# Mutating a minibinder against L-lactate dehydrogenase

The target is L-lactate dehydrogenase.

Target sequence: MKIAIIGSGSVGKACAMATVMRGCTREIVLIDRTQPLAKAVATDMQYGAQLSPPVSIYAGDYSDLHGASVIMVTVGVNEKTGGATDRNDPAGRLKLLGTNAAIFREIIPKIVKEAPLASILIVSDPPDPLADVARMVAGHDKVISAGTYLDSLRFRFHIAQHFKVNPADVNALVIGEHGTSSVFLWSGVTIGGRPLAEMLPGDKTSFQKKIEQEVKFANITIIEGNNASQYGIGMVCARIAEIIGRDEQSIIPVGSYHAEYGVTFSLPSVVGSDGINQILQPDMSADEKEALERCAAVLKKSLQGIV

Starting binder sequence: SARERFEESKRRQLEQMRDYLVNDLGWSDDDADDFLEDLDEFLDRKYDELAERTGGDEEAMDESNRRILRALV

Here is the predicted structure of the unmutated complex.
């Protein structure tokens, strides 16, 4: 299996490193318009890759996408400007989605030309509307948004910290957009198979609000001590690539186009070598269903300015 | 004080963010207000956690608060 990572910024580096460590591929090509950056990253990782299953890591161009199974798209204005908005020039901010959509219109045709059968994993912010742009430009449906997978891991983590258990023993999903209108499926939360209501009787409003805030604003917490939020998403992307490469048929909350809603957002999805094979509609409370519909409306509005 | 500098910078950045959400992204006033209320509560909680961790040291608070508020942008 061959994996390609387009963009060698903070997120692209973390995706590459996580993919090396998972040992799910024999070939990783890094592509960045700043060729010396991609080459430096690939060379450094190749030194440590001896401690992982055999893998070749190299810097390439779009012609090296040929035969790739999974292509991670991590490019964007935040990567190029280093996420540096001059805080003394608030009027100079650029709309992230519109600028990144223009980049996608340039690069997605190159991807499809060289690797028409590859799954395209959209990691660039905002991933859900950019996945819609990528799907429309690509002209095929093998486009996956990284979506709410990381949000769901954060959700599990914070619940697990409260109950002092392993996060792996918490079932909890965030669905919809990777963004402010994401939907926390509280009604389905279990800890070791026990419903949340049995573990935390009484008014849960304050508990739920605090956890949602920790998940929604996790990047602020991370940036307090680091200049980027890259490692969690890098591990998610490598795991998605592993699932595809092994044809696992694993159920994960990733984004795809839903004709019923007219947008790309995350629902529990069965993922294998052909990409997303099945959507599993989760059980939702009435309030959660309404929240998902509002989420779709927000995403539709975002797309109106760029399509 | 560090608290006063934090509150002043936070208020200014939240106002700028509101303008961006409403005027550039087309959010309703209600959606922007809900988001900013959540963010304001989160930032206040982070200030209190930092103050406990640093013992209220003014220089440490200013440095951490600067990084936190910079992340809003």
């Amino acid at each position: 299996m061959k994996i390609a990572i387009i963009g060698s910024g903070s997120v692209g580096k973390a995706c590459a490193m996580a993919t090396v460590m998972r040992g799910c591929t024999r070939e990783i090509v890094l592509i960045d318009r700043t060729q010396p950056l991609a080459k430096a990253v690939a060379t450094d990782m190749q030194y440590g890759a001896q401690l992982s299953p055999p893998v070749s890591i190299y810097a390439g161009d779009y012609s090296d996408l040929h035969g790739a199974s999974v292509i991670m798209v991590t490019v964007g204005v935040n990567e190029k400007t280093g996420g540096a908005t001059d805080r003394n020039d608030p009027a100079g901010r650029l709309k992230l989605l519109g600028t990144n959509a223009a980049i996608f219109r340039e690069i997605i045709p190159k991807i499809v030309k060289e690797a028409p059968l590859a799954s395209i994993l959209i990691v660039s912010d905002p991933p859900d509307p950019l996945a819609d742009v990528a799907r429309m430009v690509a002209g095929h449906d093998k486009v996956i948004s990284a979506g709410t997978y990381l949000d769901s891991l954060r959700f599990r983590f914070h619940i697990a910290q409260h109950f002092k258990v392993n996060p792996a023993d918490v079932n909890a999903l965030v669905i919809g957009e990777h963004g402010t209108s994401s939907v926390f499926l509280w009604s389905g939360v279990t800890i070791g198979g026990r419903p949340l209501a049995e573990m935390l009787p009484g008014d849960k409003t304050s508990f739920q609000k605090k956890i949602e805030q920790e998940v929604k604003f996790a990047n602020i917490t991370i940036i307090e001590g680091n200049n980027a939020s890259q490692y969690g998403i890098g591990m998610v992307c490598a795991r998605i690539a592993e699932i595809i490469g092994r044809d696992e048929q694993s159920i994960i909350p990733v984004g795809s186009y839903h004709a019923e809603y007219g947008v790309t957002f995350s629902l529990p999805s069965v993922v294998g070598s052909d990409g997303i094979n099945q959507i599993l509609q989760p059980d939702m409370s009435a309030d959660e269903k309404e929240a998902l519909e509002r989420c779709a409306a927000v995403l539709k509005k975002s797309l109106q300015g760029i399509v | 004080s560090a608290r006063e500098r934090f509150e002043e910078s936070k208020r200014r950045q939240l106002e700028q963010m509101r303008d961006y959400l409403v005027n550039d992204l087309g959010w309703s006033d209600d959606d922007a207000d809900d988001f900013l209320e959540d963010l304001d509560e989160f930032l206040d909680r982070k200030y209190d956690e930092l103050a406990e961790r640093t013992g209220g040291d003014e220089e440490a608070m200013d440095e951490s608060n600067r990084r936190i508020l910079r992340a809003l942008v």

Every structure and binding outcome here comes from computation, and none from experiment.

## Step 1: Gln13Glu, Asp24Val and Ile68Met

The binder receives glutamate in place of Gln13, valine in place of Asp24 and methionine in place of Ile68, a combination predicted to be tolerated. On helix 1, two previously idle positions engage the target: Glu13 forms a salt bridge with Arg87, and Val24 rests against Leu94. On helix 3, Met68 keeps the contact with target Ile220 but loses Glu224. The new contacts bring no net predicted gain, so the starting design remains the baseline.

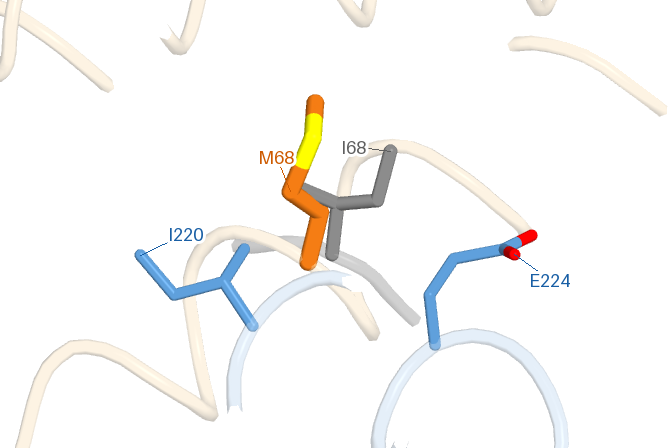
Ile68Met beside target Ile220 and Glu224, with the old side chain gray, the new one orange and target residues blue. Only one of the repeated predictions is pictured each time, with dashes for its possible hydrogen bonds; only those that persist from model to model count as bonds in the text.

## Step 2: Leu50Ile and Leu72Ile

Isoleucine in place of both Leu50 and Leu72 gives a predicted gain. Ile50, on helix 2, sits against target Glu224, which leucine only grazed, while Ile72, in the binder's tail, largely withdraws from target Ile220. Binder Lys46 also switches its salt bridge from Glu214 to Glu224. Moving a side-chain branch may improve the local fit, though neither mutation can be credited separately. Both enter the baseline.

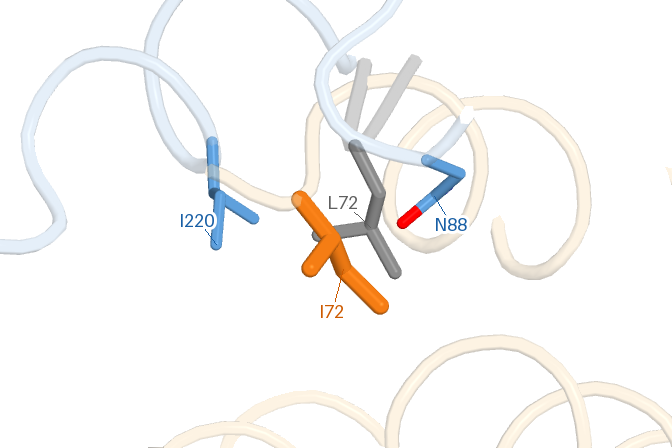
Leu72Ile with target Asn88 and Ile220.

## Step 3: Glu37Lys and Phe42Leu

Lysine in place of Glu37 and leucine in place of Phe42, both on helix 2, are predicted to be severely damaging. No reliable bound arrangement emerges. In the baseline, Phe42 lies against target Gln213, Glu214, Phe217 and Ile220, a surface that leucine may be too small to cover. Lys37 would also bring positive charge near target Lys209. Either could be responsible, and both are discarded.

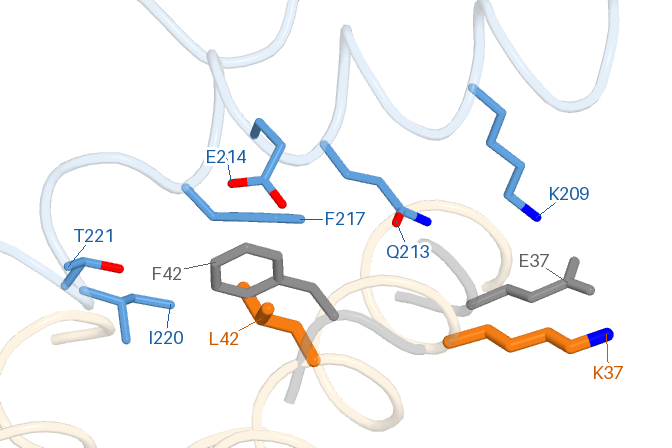
Phe42Leu and Glu37Lys with target Lys209, Gln213, Glu214, Phe217 and Ile220.

## Step 4: Asp38Phe, Arg53Leu and Leu69Phe

A large predicted loss follows from phenylalanine in place of Asp38, leucine in place of Arg53 and phenylalanine in place of Leu69. The binder can no longer be placed with confidence. Asp38 had paired with target Lys216 and hydrogen-bonded to Gln213, Arg53 had paired with target Glu224, and Leu69 had no lasting contact. Hydrophobic side chains cannot replace those polar interactions, which plausibly explains the result. The baseline stands.

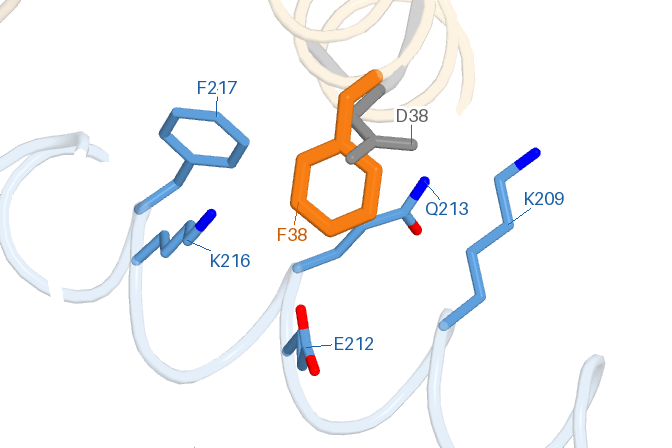
Asp38Phe with target Lys209, Gln213, Lys216 and Phe217.

## Step 5: Ile68Met

On its own, methionine in place of Ile68 is computed to be neutral. Like isoleucine, it lies against target Ile220 and Glu224, suggesting that this position accepts more than one hydrophobic shape. Elsewhere, binder Lys46 returns from Glu224 to Glu214, and Asp38 gains a salt bridge with target Lys209. The baseline keeps Ile68.

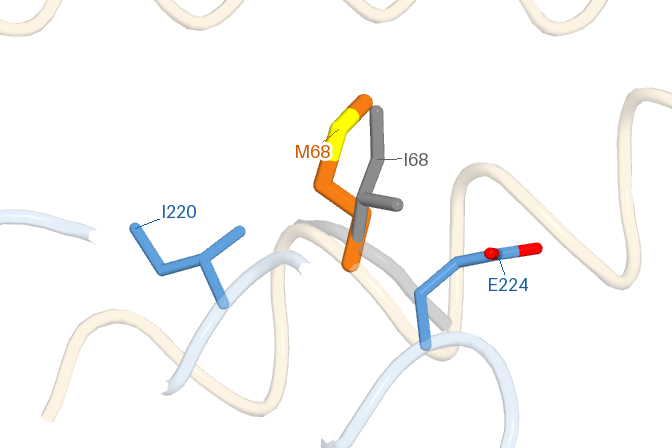
Ile68Met with target Ile220 and Glu224.

## Step 6: Glu8Ala

Alanine in place of Glu8 is predicted to be tolerated. Neither side chain on this part of helix 1 holds a steady contact with the target. The binder's Tyr20 loses target Pro90 and its Lys46 loses Glu224, apparently at little cost. The mutation is not carried forward.

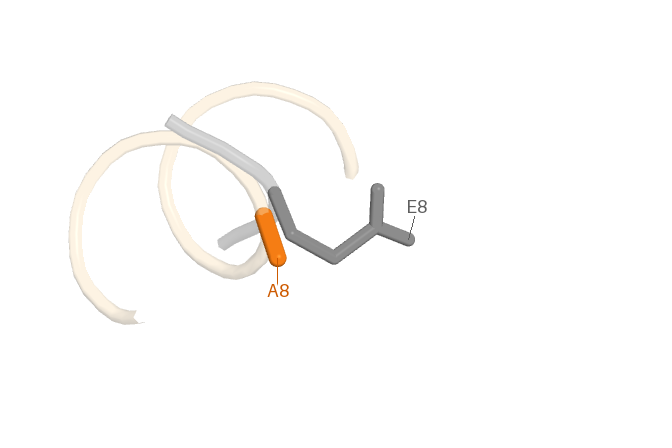
Glu8Ala, with no target residue close enough to be drawn.

## Step 7: Trp27Tyr

Tyrosine in place of Trp27, in the loop after helix 1, is predicted to be advantageous. Tryptophan leaned on target Thr180 and Val298. Tyrosine retains Val298 and hydrogen-bonds to Thr180, including its backbone. Binder Leu21 also settles against Thr180, and Lys46 trades target Glu224 for a hydrogen bond to Thr221. A smaller ring with a hydroxyl seems to suit this partly polar patch, and Tyr27 joins the baseline.

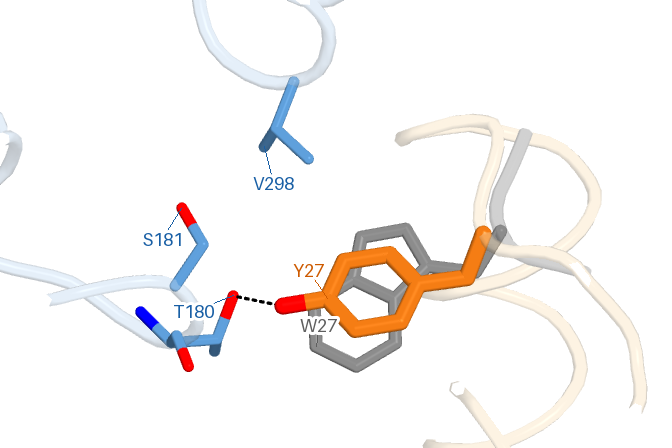
Trp27Tyr with target Thr180, Ser181 and Val298.

## Step 8: Tyr20Asp, Asp38Ser and Arg53Lys

Aspartate in place of Tyr20, serine in place of Asp38 and lysine in place of Arg53 are computed to be highly unfavorable. The modelled complex becomes too uncertain to interpret. Tyr20 had rested on target Arg93, Asp38 had bridged Lys209 and Lys216, and Arg53 had paired with Glu224. Serine lacks the charge for those lysines, making it a reasonable suspect, but losing the ring or shortening the basic side chain could also matter. None is kept.

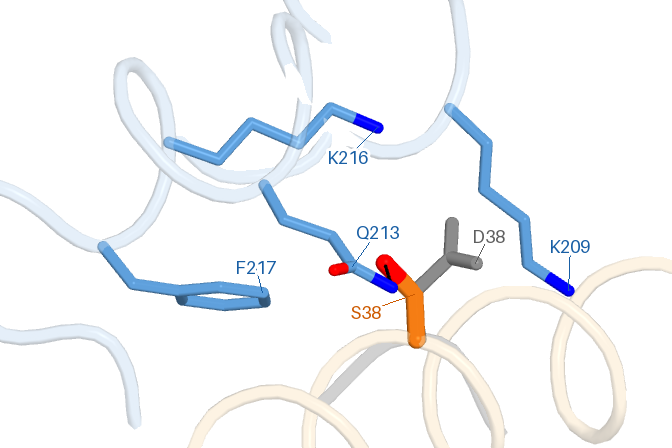
Asp38Ser with target Lys209, Gln213, Lys216 and Phe217.

## Step 9: Phe35Glu

With glutamate in place of Phe35, on helix 2, the result is a predicted loss. The ring had covered target Thr180 and Phe217, whereas glutamate forms a salt bridge with Lys216. Binder Leu21 also loses Thr180, and Tyr27 loses its bond to that residue's backbone. An added ion pair apparently cannot repay the lost packing, so Phe35 stays.

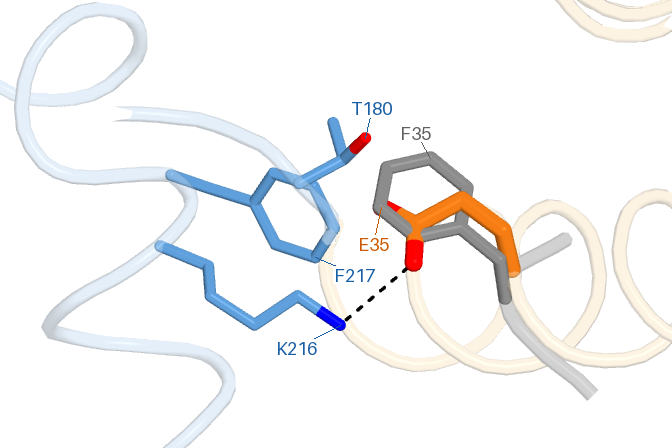
Phe35Glu with target Thr180, Lys216 and Phe217.

## Step 10: Ile68Glu

Glutamate in place of Ile68 is predicted to be strongly damaging. It still touches target Ile220 but no longer Glu224, which gains a salt bridge with binder Arg67. A carboxylate between a hydrophobic residue and another acid probably pays for both shedding water and charge repulsion. Methionine, which was tolerated here, faces neither problem. The baseline is unchanged.

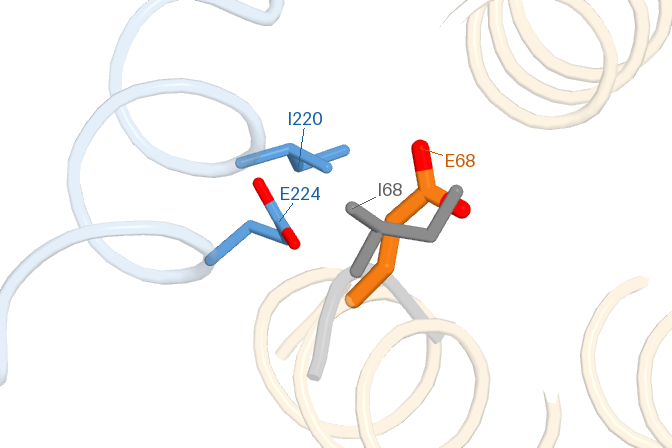
Ile68Glu with target Ile220 and Glu224.

## Step 11: Gln16Glu and Leu39Asp

Glutamate in place of Gln16 together with aspartate in place of Leu39 produces a steep predicted loss. No dependable binding geometry is found. Gln16 only brushed target Asn88, while Leu39 sat against target Phe217. Burying a charge against that ring is the likelier problem, although the pair is not separated. Both mutations are dropped.

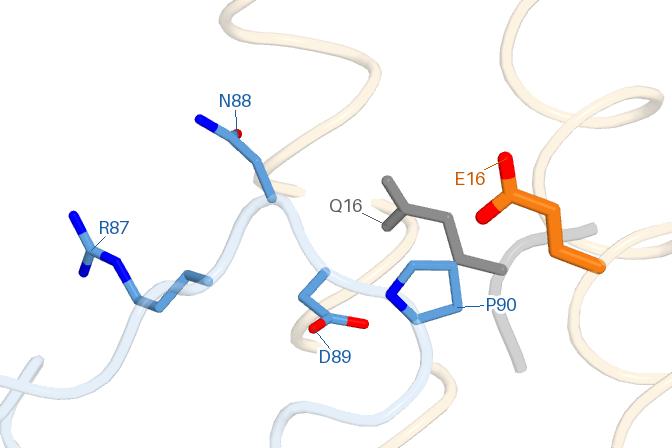
Gln16Glu with target Arg87, Asn88, Asp89 and Pro90.

## Step 12: Phe42Tyr

Tyrosine in place of Phe42 is computed to be very unfavorable. The ring keeps its contacts with target Gln213, Glu214, Phe217 and Ile220, and adds hydrogen bonds to Thr221 and the backbone of Phe217. These contacts do not explain the result. The hydroxyl may crowd a snug site or be costly to bury, a reminder that extra hydrogen bonds need not help. Phe42 remains.

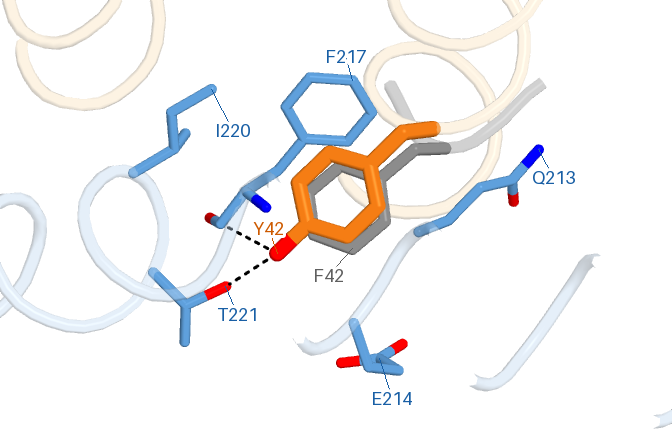
Phe42Tyr with target Gln213, Glu214, Phe217, Ile220 and Thr221.

## Step 13: Gln13Glu, Asp24Val and Arg70Ser

Glutamate in place of Gln13, valine in place of Asp24 and serine in place of Arg70 are together predicted to be advantageous. Glu13 turns a glancing contact with target Arg87 into a salt bridge. Val24 offers target Leu94 a nonpolar neighbor where aspartate had lain. Arg70, on helix 3, had pressed against the like-charged Arg87, which serine scarcely reaches.

The first two mutations brought no predicted gain in step 1, so relief of repulsion may be the difference. That baseline was different, however, and Ser70 is never tested alone. All three are carried forward.

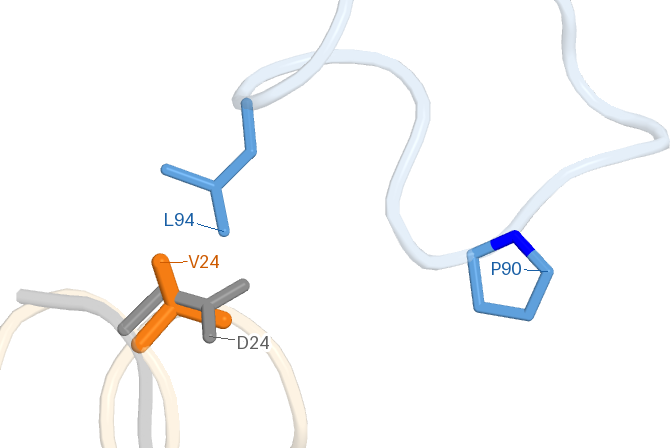
Asp24Val with target Pro90 and Leu94.

## Step 14: Arg53His and Ser64His

Histidine in place of both Arg53 and Ser64 leads to a predicted loss. His53 gives up the salt bridge with target Glu224, while His64, on helix 3, adds a hydrogen bond to that same acid. Binder Arg67 also loses its bonds to the backbone of target Ile223 and Asn226. The new bond seems a poor exchange for these interactions, and the baseline holds.

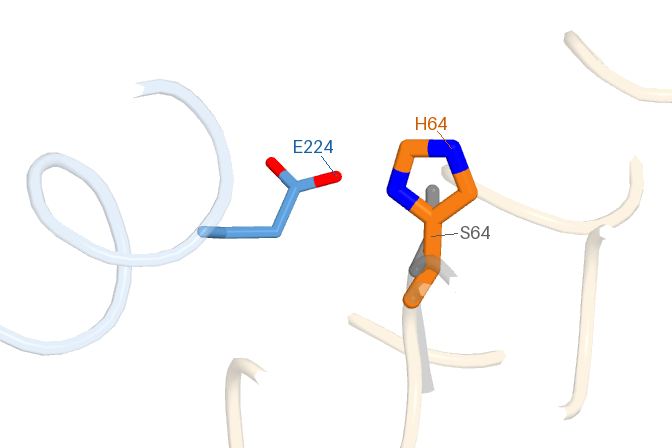
Ser64His with target Glu224.

## Step 15: Tyr20Ile

Isoleucine in place of Tyr20 is computed to be unfavorable. It still contacts target Arg93, but a flat aromatic ring may suit arginine better than a branched aliphatic group does. Binder Gln16 gains contact with target Arg87, while Glu37 loses its salt bridge to Lys209 and Leu43 leaves Ile220, hinting at a wider shift. Tyr20 is retained.

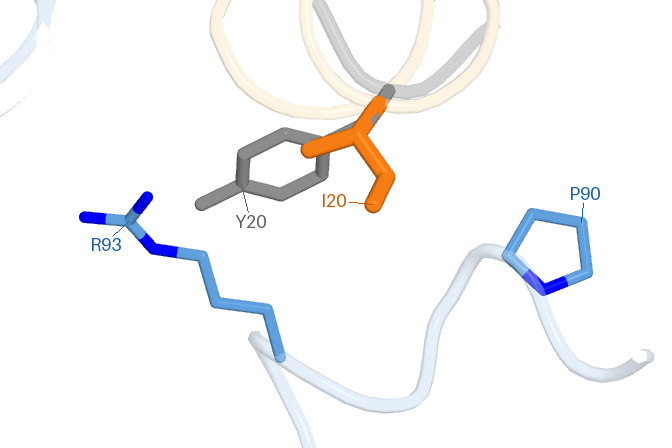
Tyr20Ile with target Pro90 and Arg93.

## Step 16: Phe42Gly

Glycine in place of Phe42 is predicted to be severely damaging. The binder has no convincing position on the target. Glycine removes the ring that spanned target Gln213, Glu214, Phe217 and Ile220, and may also destabilize helix 2. Taken with the tyrosine and leucine variants, this suggests a site closely matched to phenylalanine. The baseline keeps it.

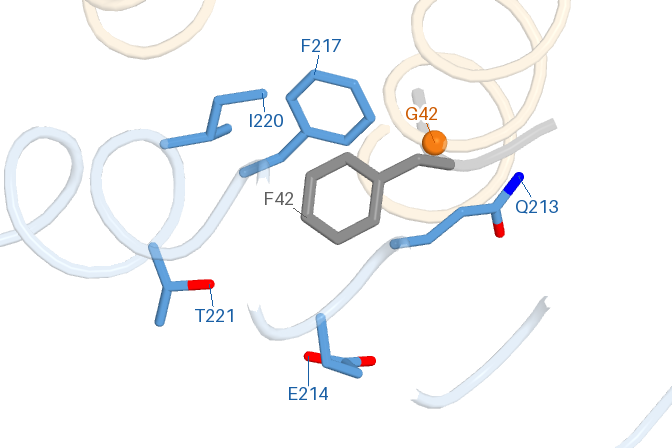
Phe42Gly with target Gln213, Glu214, Phe217, Ile220 and Thr221.

## Step 17: Leu25Tyr

Tyrosine in place of Leu25, at the end of helix 1, brings a large predicted loss. It keeps leucine's contact with target Val298 and extends to Glu177 and Ser302. Although binder Glu13 gains a salt bridge with target Arg93, the binder's Asp31, Glu37 and Asp38 lose polar links to Arg294, Lys209 and Gln213, respectively. The bulkier ring may push helix 2 out of position. The mutation is not adopted.

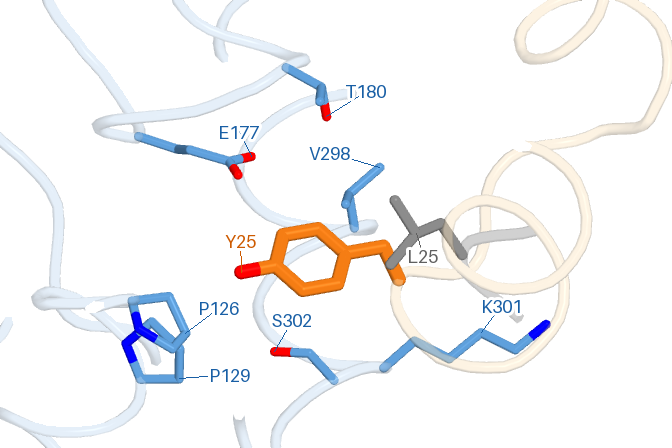
Leu25Tyr with target Glu177, Thr180, Val298 and Ser302.

## The resulting design

The best design is the baseline from step 13, carrying Gln13Glu, Asp24Val, Trp27Tyr, Leu50Ile, Arg70Ser and Leu72Ile. It is predicted to bind far better than the starting design, with a confidently modelled interface.

Final binder sequence: SARERFEESKRRELEQMRDYLVNVLGYSDDDADDFLEDLDEFLDRKYDEIAERTGGDEEAMDESNRRILSAIV

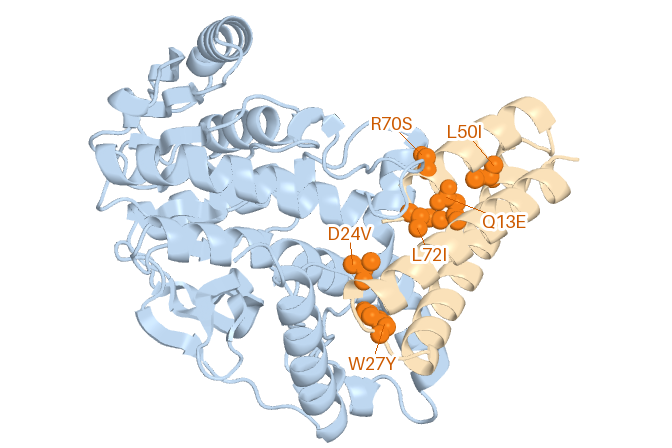
The whole final complex, with the target pale blue, the binder pale orange and side chains that differ from the start as orange spheres.

## What this target wants from a binder

The predictions favor a hydrophobic center over target Phe217 and Ile220: phenylalanine at binder positions 35 and 42, leucine at 39, and isoleucine or methionine at 68. Nearer the edges, they favor Tyr27 at target Thr180, Tyr20 against Arg93 and the compact Leu25 against Val298.

They also favor complementary charges, though this evidence comes from grouped mutations. Binder Asp38 faces target Lys209 and Lys216, Arg53 faces Glu224, and Glu13 with a small neutral residue at 70 suits Arg87. Val24, Ile50 and Ile72 likewise arrive only in combinations.

The predictions argue against acids in the hydrophobic center, removing the charge at 38 or 53, changing the ring at 42 and adding bulk at 25. Added contacts appear to help only when the existing fit survives.